# Designing a nanobody against an EF-hand protein

The target is an EF-hand domain-containing protein from Agaricales, or possibly one domain of it.

Target sequence: MRAETPEPSRVQGRRNNIANVQLLDDEGGISDQLEVCLKHIFAKYCVPPPPVSVASAKHILLVPPEGAYLSQDGLDQWAKDTNGHPFSQETKEELVEFLDVTESGELTFKGFLQIYQLQTENDEEETWRDLSNHGFDRTLKLVATRTEDITPTEPQP

Starting nanobody, numbered sequentially rather than by an antibody scheme: QVQLQESGGGLVQPGGSLRLSCAASGDVSSIGSLGWYRQSPGKQRELVATIIDNKLIIHVYSVKGRFTISRENAKNAWYLQMNSLKPEDTGVYYCHAVTYDDEKSWGQGTQVTVSS

Folding the sequences together gives this model.
């Protein structure tokens, strides 16, 4: 039979497909695209900080330097910026016990990913809220700049 | 000051379920984290699950996928839903709150016994 009803029954939305964004991959791990966003967020607070020339560029995704970690102060600032409060000391002690940390007990990027995997498995909307707080849209694109870029005080044209 | 009261413990067969409740009173808005801990006979008290800033949830590996911590905002209550219970889950379960000022509160505990 060569009588086709080719358009509606065969084309089930391929022409109007929209990019599908996943926070977790098919195995329940952090997706590659989310990991890029989380690198950016982590790098805003990490020690050592990313190079200054990269940090000052608008809409440039930051990458943490090799071996970077969150100090106590960096962890507090991230929590304050993201959740509105720094962590209590007891909470920090709990985090060190269960997450990947340096020998000195400071949160690694792997530990940071563990936080977001746990949070996202429980409620993806909380992770979306965190991403929005850090300038990402629902396609995981950075659409807002940080106010901390080093801006010369030179007038603009 | 925060006061905590647990409820919902009891005796259950392996594979069963229980739902623990932690009711908070006092300065509840000061709570930064609330967790569930358990103490098995002869062991140290250990974290089971915690919720931080009402959104960051940590479960220890041994209960992941079986236990769920949650909050009911309207009641100042937190819950631990425990499914697929095993004899090794037996112990006294405590809720524990830490305020943003690092003040700690413990409940009195509720016994959970999983026995075949």
């Amino acid at each position: 039979m060569r009588a086709e009803t080719p358009e509606p029954s065969r084309v089930q939305g391929r022409r109007n497909n929209i990019a599908n964004v996943q926070l977790l991959d098919d195995e329940g791990g952090i997706s590659d695209q989310l990991e890029v966003c989380l690198k950016h967020i982590f790098a805003k607070y990490c020690v050592p900080p990313p190079p200054v020339s990269v940090a000052s560029a608008k809409h440039i995704l930051l990458v943490p330097p090799e071996g970077a970690y969150l100090s106590q102060d960096g962890l507090d600032q991230w929590a304050k910026d993201t959740n509105g409060h720094p962590f209590s000391q007891e909470t920090k002690e709990e985090l060190v016990e269960f997450l990947d940390v340096t020998e000195s007990g400071e949160l690694t990027f792997k530990g940071f990913l563990q936080i977001y995997q746990l949070q996202t498995e429980n409620d993806e909307e909380e992770t979306w809220r965190d991403l929005s707080n850090h300038g990402f849209d629902r396609t995981l694109k950075l659409v807002a700049t940080r106010t901390e870029d080093i801006t010369p005080t030179e007038p603009q044209p | 000051q925060v006061q905590l009261q647990e409820s919902g413990g009891g005796l259950v067969q392996p594979g069963g379920s229980l739902r623990l409740s932690c009711a908070a009173s006092g300065d509840v808005s000061s709570i930064g984290s609330l967790g569930w801990y358990r103490q098995s006979p002869g062991k140290q008290r250990e974290l089971v699950a915690t919720i931080i800033d009402n959104k960051l949830i940590i479960h220890v590996y041994s209960v992941k996928g079986r236990f769920t911590i949650s909050r009911e905002n309207a009641k100042n209550a937190w819950y631990l839903q425990m499914n697929s219970l095993k004899p090794e889950d037996t112990g006294v379960y405590y809720c524990h709150a830490v305020t943003y000022d690092d003040e700690k509160s413990w409940g009195q505990g509720t016994q959970v016994t999983v026995s075949s």

Every structure here is predicted, and every binding outcome is computed from those structures rather than measured.

## CDR2 and CDR3 against the target's helices and loop

What does I58P do in the binder's CDR2, where isoleucine grazes target L95, F98 and L118? Computed binding goes down, and the starting sequence remains the template, the best design so far. The candidate cannot be placed reliably on the target, perhaps because proline distorts the local backbone.

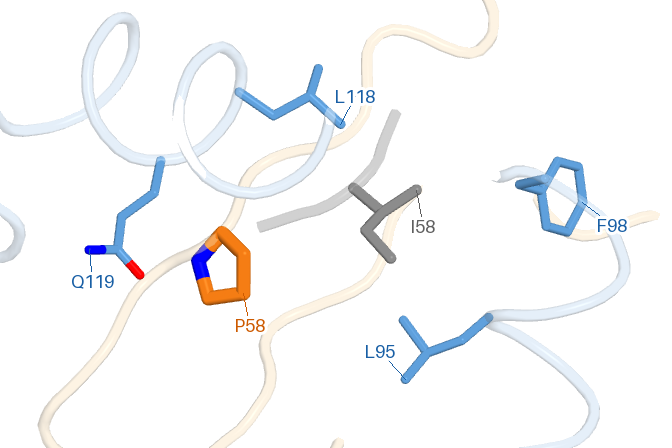
I58P laid onto the earlier design's pose near target L95, F98, L118 and Q119, with the old side chain gray, the new one orange and target residues blue. In every panel, a dashed line is a polar contact in that particular model; the text counts only contacts that most of the models share.

Binder Y100, in CDR3, rests against H85 in a target loop, so how does Y100W fare? It scores below the template. Its position on the target is uncertain, but the larger indole ring may fit poorly where tyrosine sits.

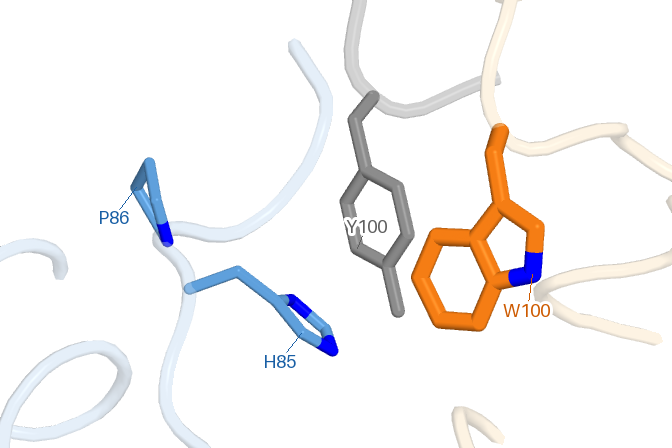
Y100W beside target H85 and P86.

What follows from V98E, at a CDR3 valine that lies against target E90? The swap is predicted to be harmful. No dependable arrangement of the complex emerges, though repulsion between the new glutamate and target E90 is a plausible cause.

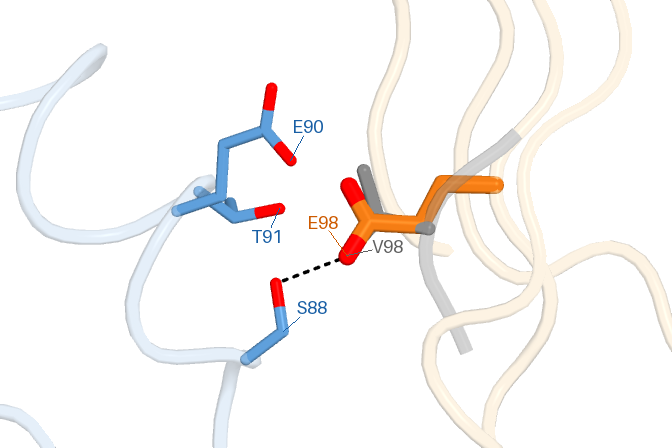
V98E with target S88, E90 and T91.

How does the complex respond to I57A, which trims a CDR2 isoleucine in contact with target N122? Computed binding goes up sharply, and this candidate becomes the template. The alanine only brushes target L118, while binder D102 gains contact with target S88. Removing hydrophobic bulk beside a polar asparagine may let the whole binder settle more comfortably.

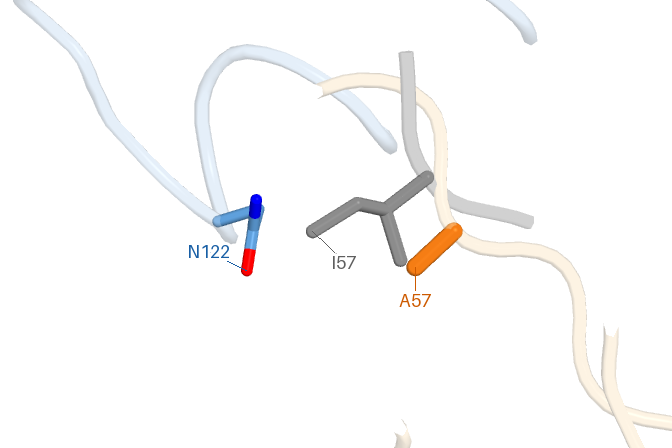
I57A next to target N122.

## CDR3 around target H85 and E90

With A57 in place, what happens when Y100H changes the binder ring that leans on target H85? The candidate scores below the template. Histidine still lies against H85, so the contacts alone do not explain the drop; its smaller, more polar ring may cover that residue less well.

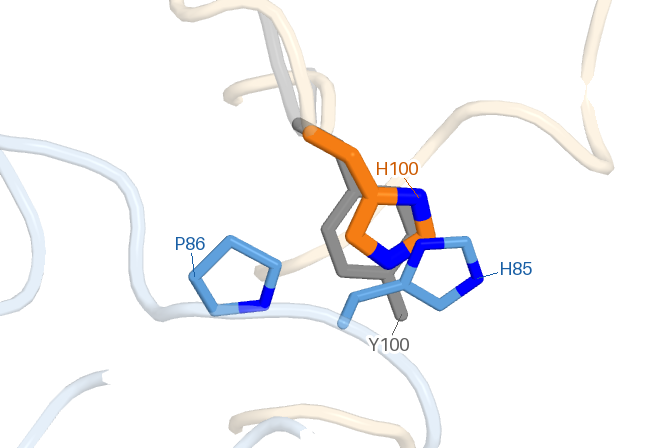
Y100H beside target H85 and P86.

And Y100V, which trades the same H85-facing tyrosine for a short, branched side chain? This swap is predicted to destabilize the complex severely. The binder has no trustworthy placement, and valine may lack the reach and flat surface needed to meet the target's histidine.

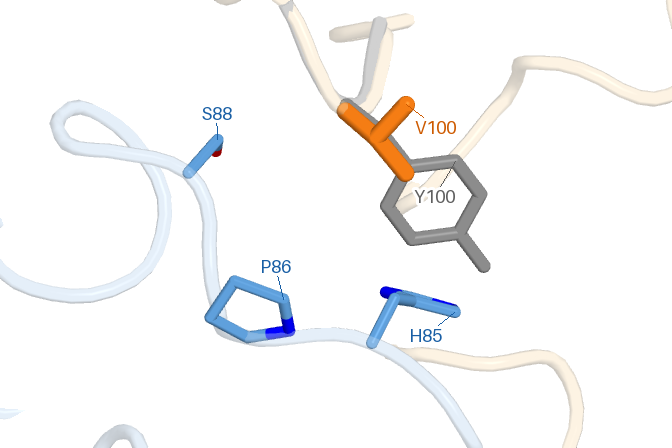
Y100V with target H85, P86 and S88.

What does V98P do at the binder valine touching target E90? Computed binding goes down steeply. The modelled complex is too uncertain to show new contacts. Proline removes a backbone hydrogen-bond donor and restricts the chain, which could misshape the base of CDR3.

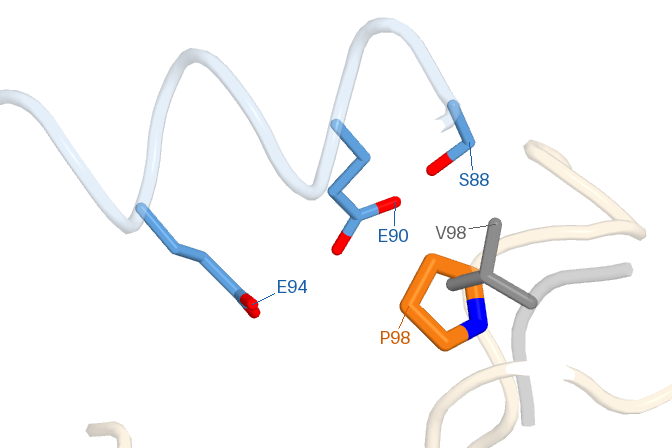
V98P laid onto the earlier design's pose, with target S88, E90 and E94.

## CDR2 along the target's helices

Binder T50, in CDR2, only skims target E94, so what comes of T50E? It is predicted to be harmful. The new carboxylate sits close to that of E94, suggesting repulsion. Elsewhere, binder V60 loses contact with target F98, and binder D102 loses its packing against target S88 and lies near the similarly charged target E90.

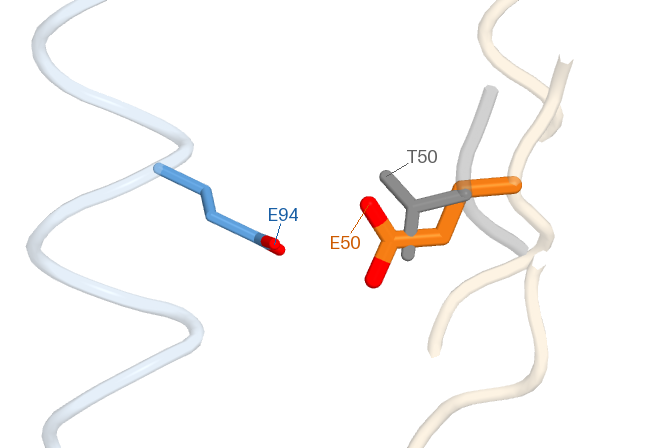
T50E next to target E94.

How does A57E fare, replacing the binder alanine that lightly touches target L118? It scores far below the template, so alanine stays. No reliable binding geometry is found. Since alanine outperforms both isoleucine and glutamate, this position probably favors a small side chain, and charge may add a further cost.

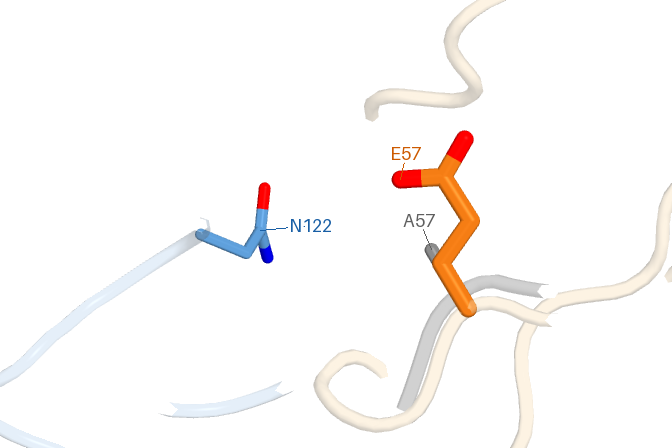
A57E next to target N122.

What is the effect of L56I, at a CDR2 leucine nestled against target I115 and L118? The swap is predicted to stabilize the complex and joins I57A in the template. Isoleucine keeps both partners, although binder D102 now lies near the like charge of target E90. The contacts offer no clear explanation, but branching closer to the backbone may suit this hydrophobic patch.

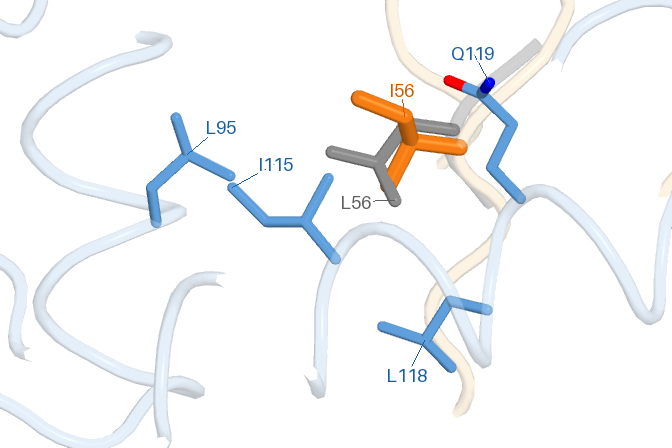
L56I among target L95, I115, L118 and Q119.

## Around the target's H85–S88 loop

On this template, how does Y100H affect the binder, whose tyrosine still meets target H85? Computed binding goes down. Histidine keeps the H85 contact, and binder D102 is no longer close to target E90. The same outcome on two templates suggests a preference for tyrosine itself.

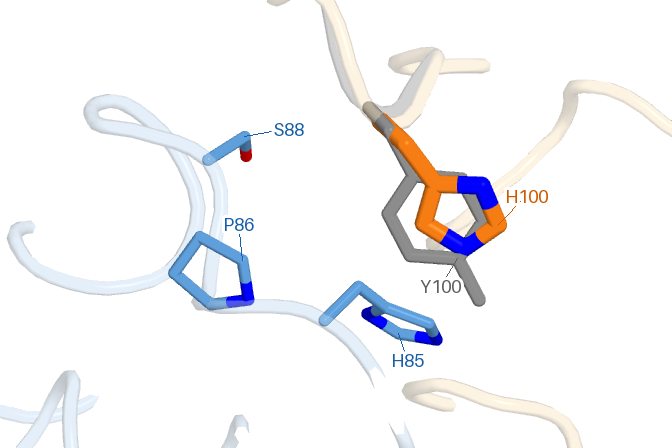
Y100H with target H85, P86 and S88.

What does I52L do at a CDR2 isoleucine that sits against target F87, T91 and L95? The candidate scores below the template. Leucine keeps T91 and L95 but exchanges F87 for target E94. Trading an aromatic neighbor for a charged one probably suits a hydrophobic side chain poorly, showing that even isomers need not be interchangeable.

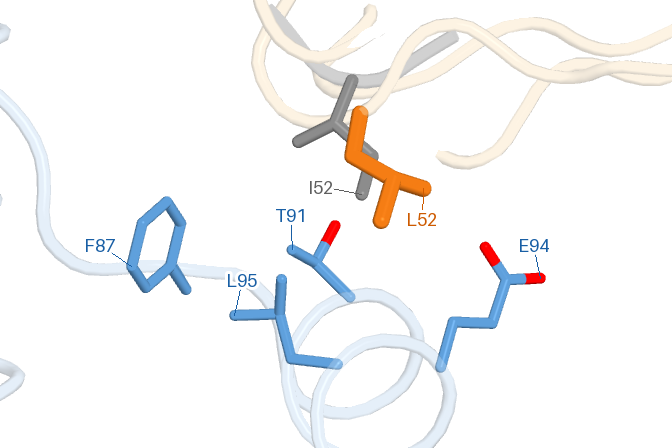
I52L among target F87, T91, E94 and L95.

How about Y100T, which puts a small hydroxyl-bearing residue in place of the binder tyrosine on target H85? It is predicted to be very harmful. Threonine makes only glancing contact with target H85 and S88. Both ringless replacements, valine and threonine, cost more than histidine or tryptophan, suggesting that an aromatic ring matters here and that tyrosine's fits best.

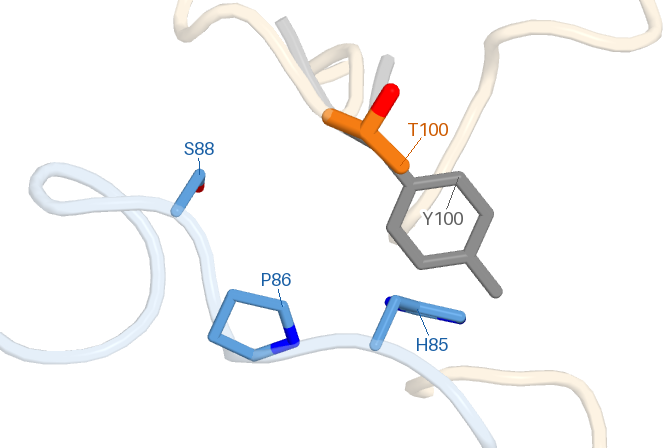
Y100T with target H85, P86 and S88.

Binder D53, in CDR2, hydrogen-bonds to target N83, so what changes with D53Q? Computed binding stays about level, and the template keeps aspartate. Glutamine retains that bond, lies against target N83 and F87, and hydrogen-bonds to the backbone of target H85; binder K55 also gains packing against N83. The added contacts bring no clear gain, perhaps because losing the negative charge offsets them.

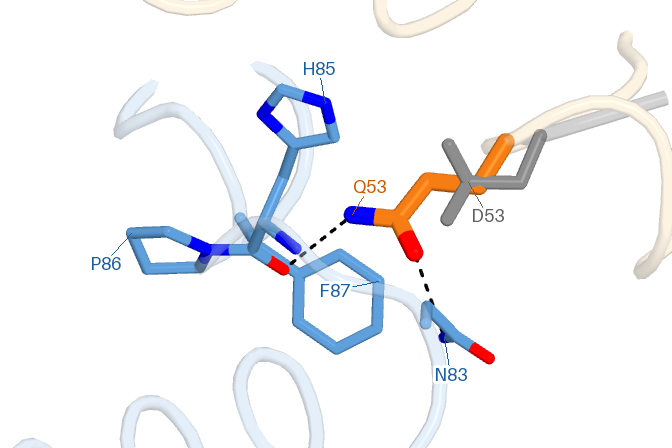
D53Q with target N83, H85, P86 and F87.

What results from T99I, at a CDR3 threonine that just reaches target S88? Computed binding goes down sharply. Isoleucine touches S88 just as lightly, and binder Y100 even gains a hydrogen bond to target H85, so the contacts do not account for the loss. Threonine may help maintain the shape of CDR3.

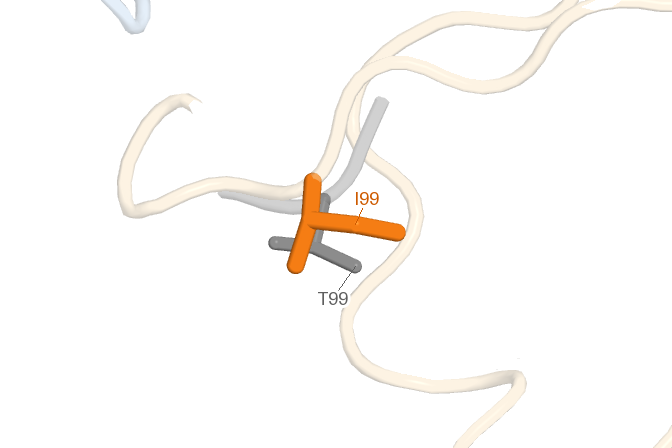
T99I, with no target residue close enough to be drawn.

## CDR2 near target N122 and N83

How does I51N fare, given that this CDR2 isoleucine has only faint contact with target N122? It is predicted to destabilize the complex. Asparagine finds no consistent partner on the target, and binder D102 is no longer near target E90. The isoleucine may mainly support the nanobody's own hydrophobic packing.

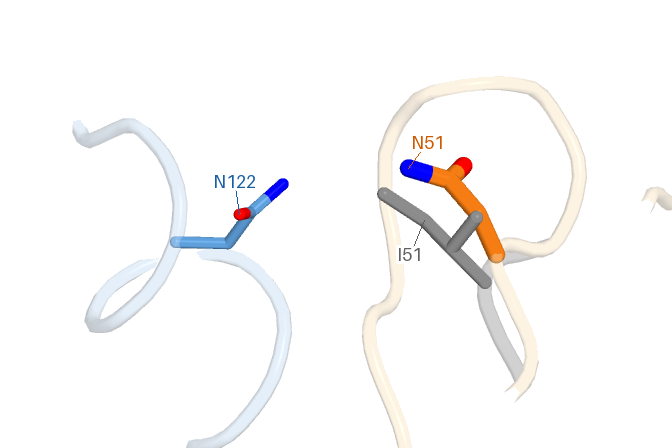
I51N near target N122.

What about N54I, at a CDR2 asparagine that also grazes target N122? This candidate scores far below the template. Isoleucine makes no lasting target contact, but losing so light a touch hardly explains the drop. Asparagine can adopt turn conformations that isoleucine resists, so the loop's shape may be at stake.

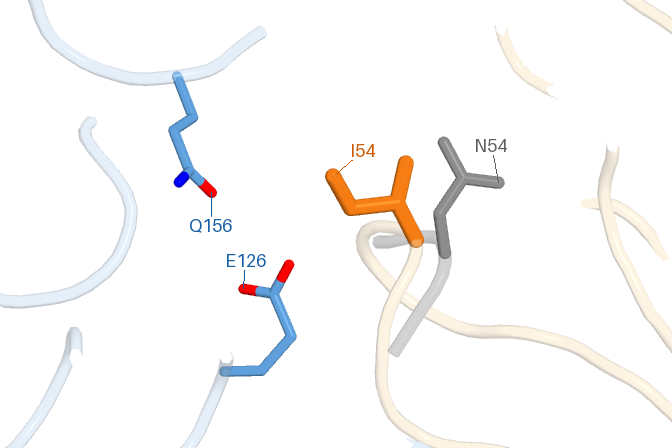
N54I with target E126 and Q156.

What happens with D53E, which lengthens the binder aspartate that hydrogen-bonds to target N83? The swap is predicted to be helpful and enters the template. Glutamate rests against N83 without that hydrogen bond, so the contacts give no obvious reason for the gain. Because the similarly sized glutamine makes little difference, the benefit may require both extra reach and negative charge.

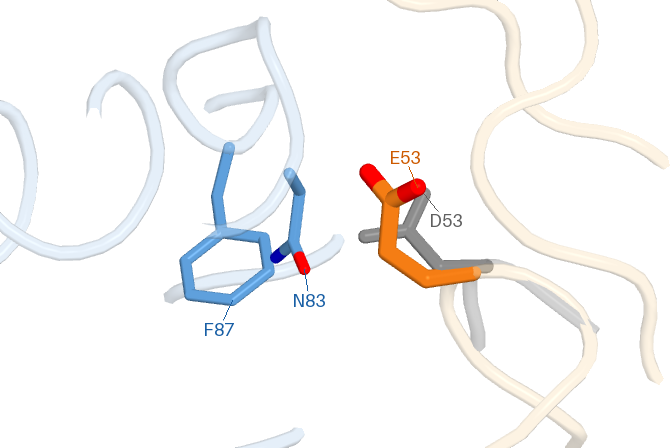
D53E beside target N83 and F87.

## The whole interface

The best design carries D53E, L56I and I57A. Its computed binding is far above that of the starting nanobody, and its interface is predicted with confidence.

Best sequence: QVQLQESGGGLVQPGGSLRLSCAASGDVSSIGSLGWYRQSPGKQRELVATIIENKIAIHVYSVKGRFTISRENAKNAWYLQMNSLKPEDTGVYYCHAVTYDDEKSWGQGTQVTVSS

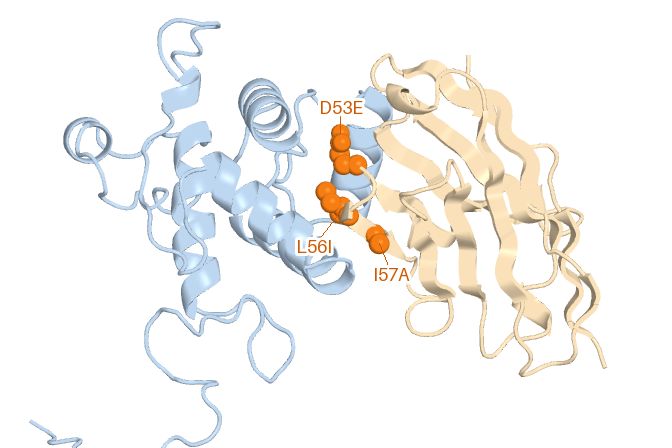
The whole final complex, with the target pale blue, the binder pale orange and the side chains that differ from the start as orange spheres.

The predictions favor a hydrophobic surface, built largely from CDR2, against the target's helices. Binder I52 meets target F87, T91 and L95, and binder I56 meets target I115, L118 and Q119; isoleucine is preferred to leucine at both positions. Binder I58 joins framework residues L47 and V60 around target F98. Binder position 57 does best small: alanine gives the largest predicted gain and, in the final complex, lies against target N122.

Polar contacts surround this patch. Binder position 53 favors glutamate against target N83. Binder K55 hydrogen-bonds to N83 and forms a salt bridge with target D130, while binder S33 hydrogen-bonds to target T91. In CDR3, the predictions favor tyrosine at 100 against target H85 and valine at 98 against target E90. Binder D102 hydrogen-bonds to the backbone of target Q89 and E90, and binder K104 forms a salt bridge with E90. No candidate changes S33, K55, D102, K104 or the framework, so their roles rest on modelled contacts alone.

The predictions argue against glutamate at binder positions 50 and 98, which face target E94 and E90, and at position 57. They also disfavor proline at 58 or 98 and, strongly, small ringless side chains at 100. They favor keeping binder I51, N54 and T99, which hardly contact the target but may hold the binding loops in shape.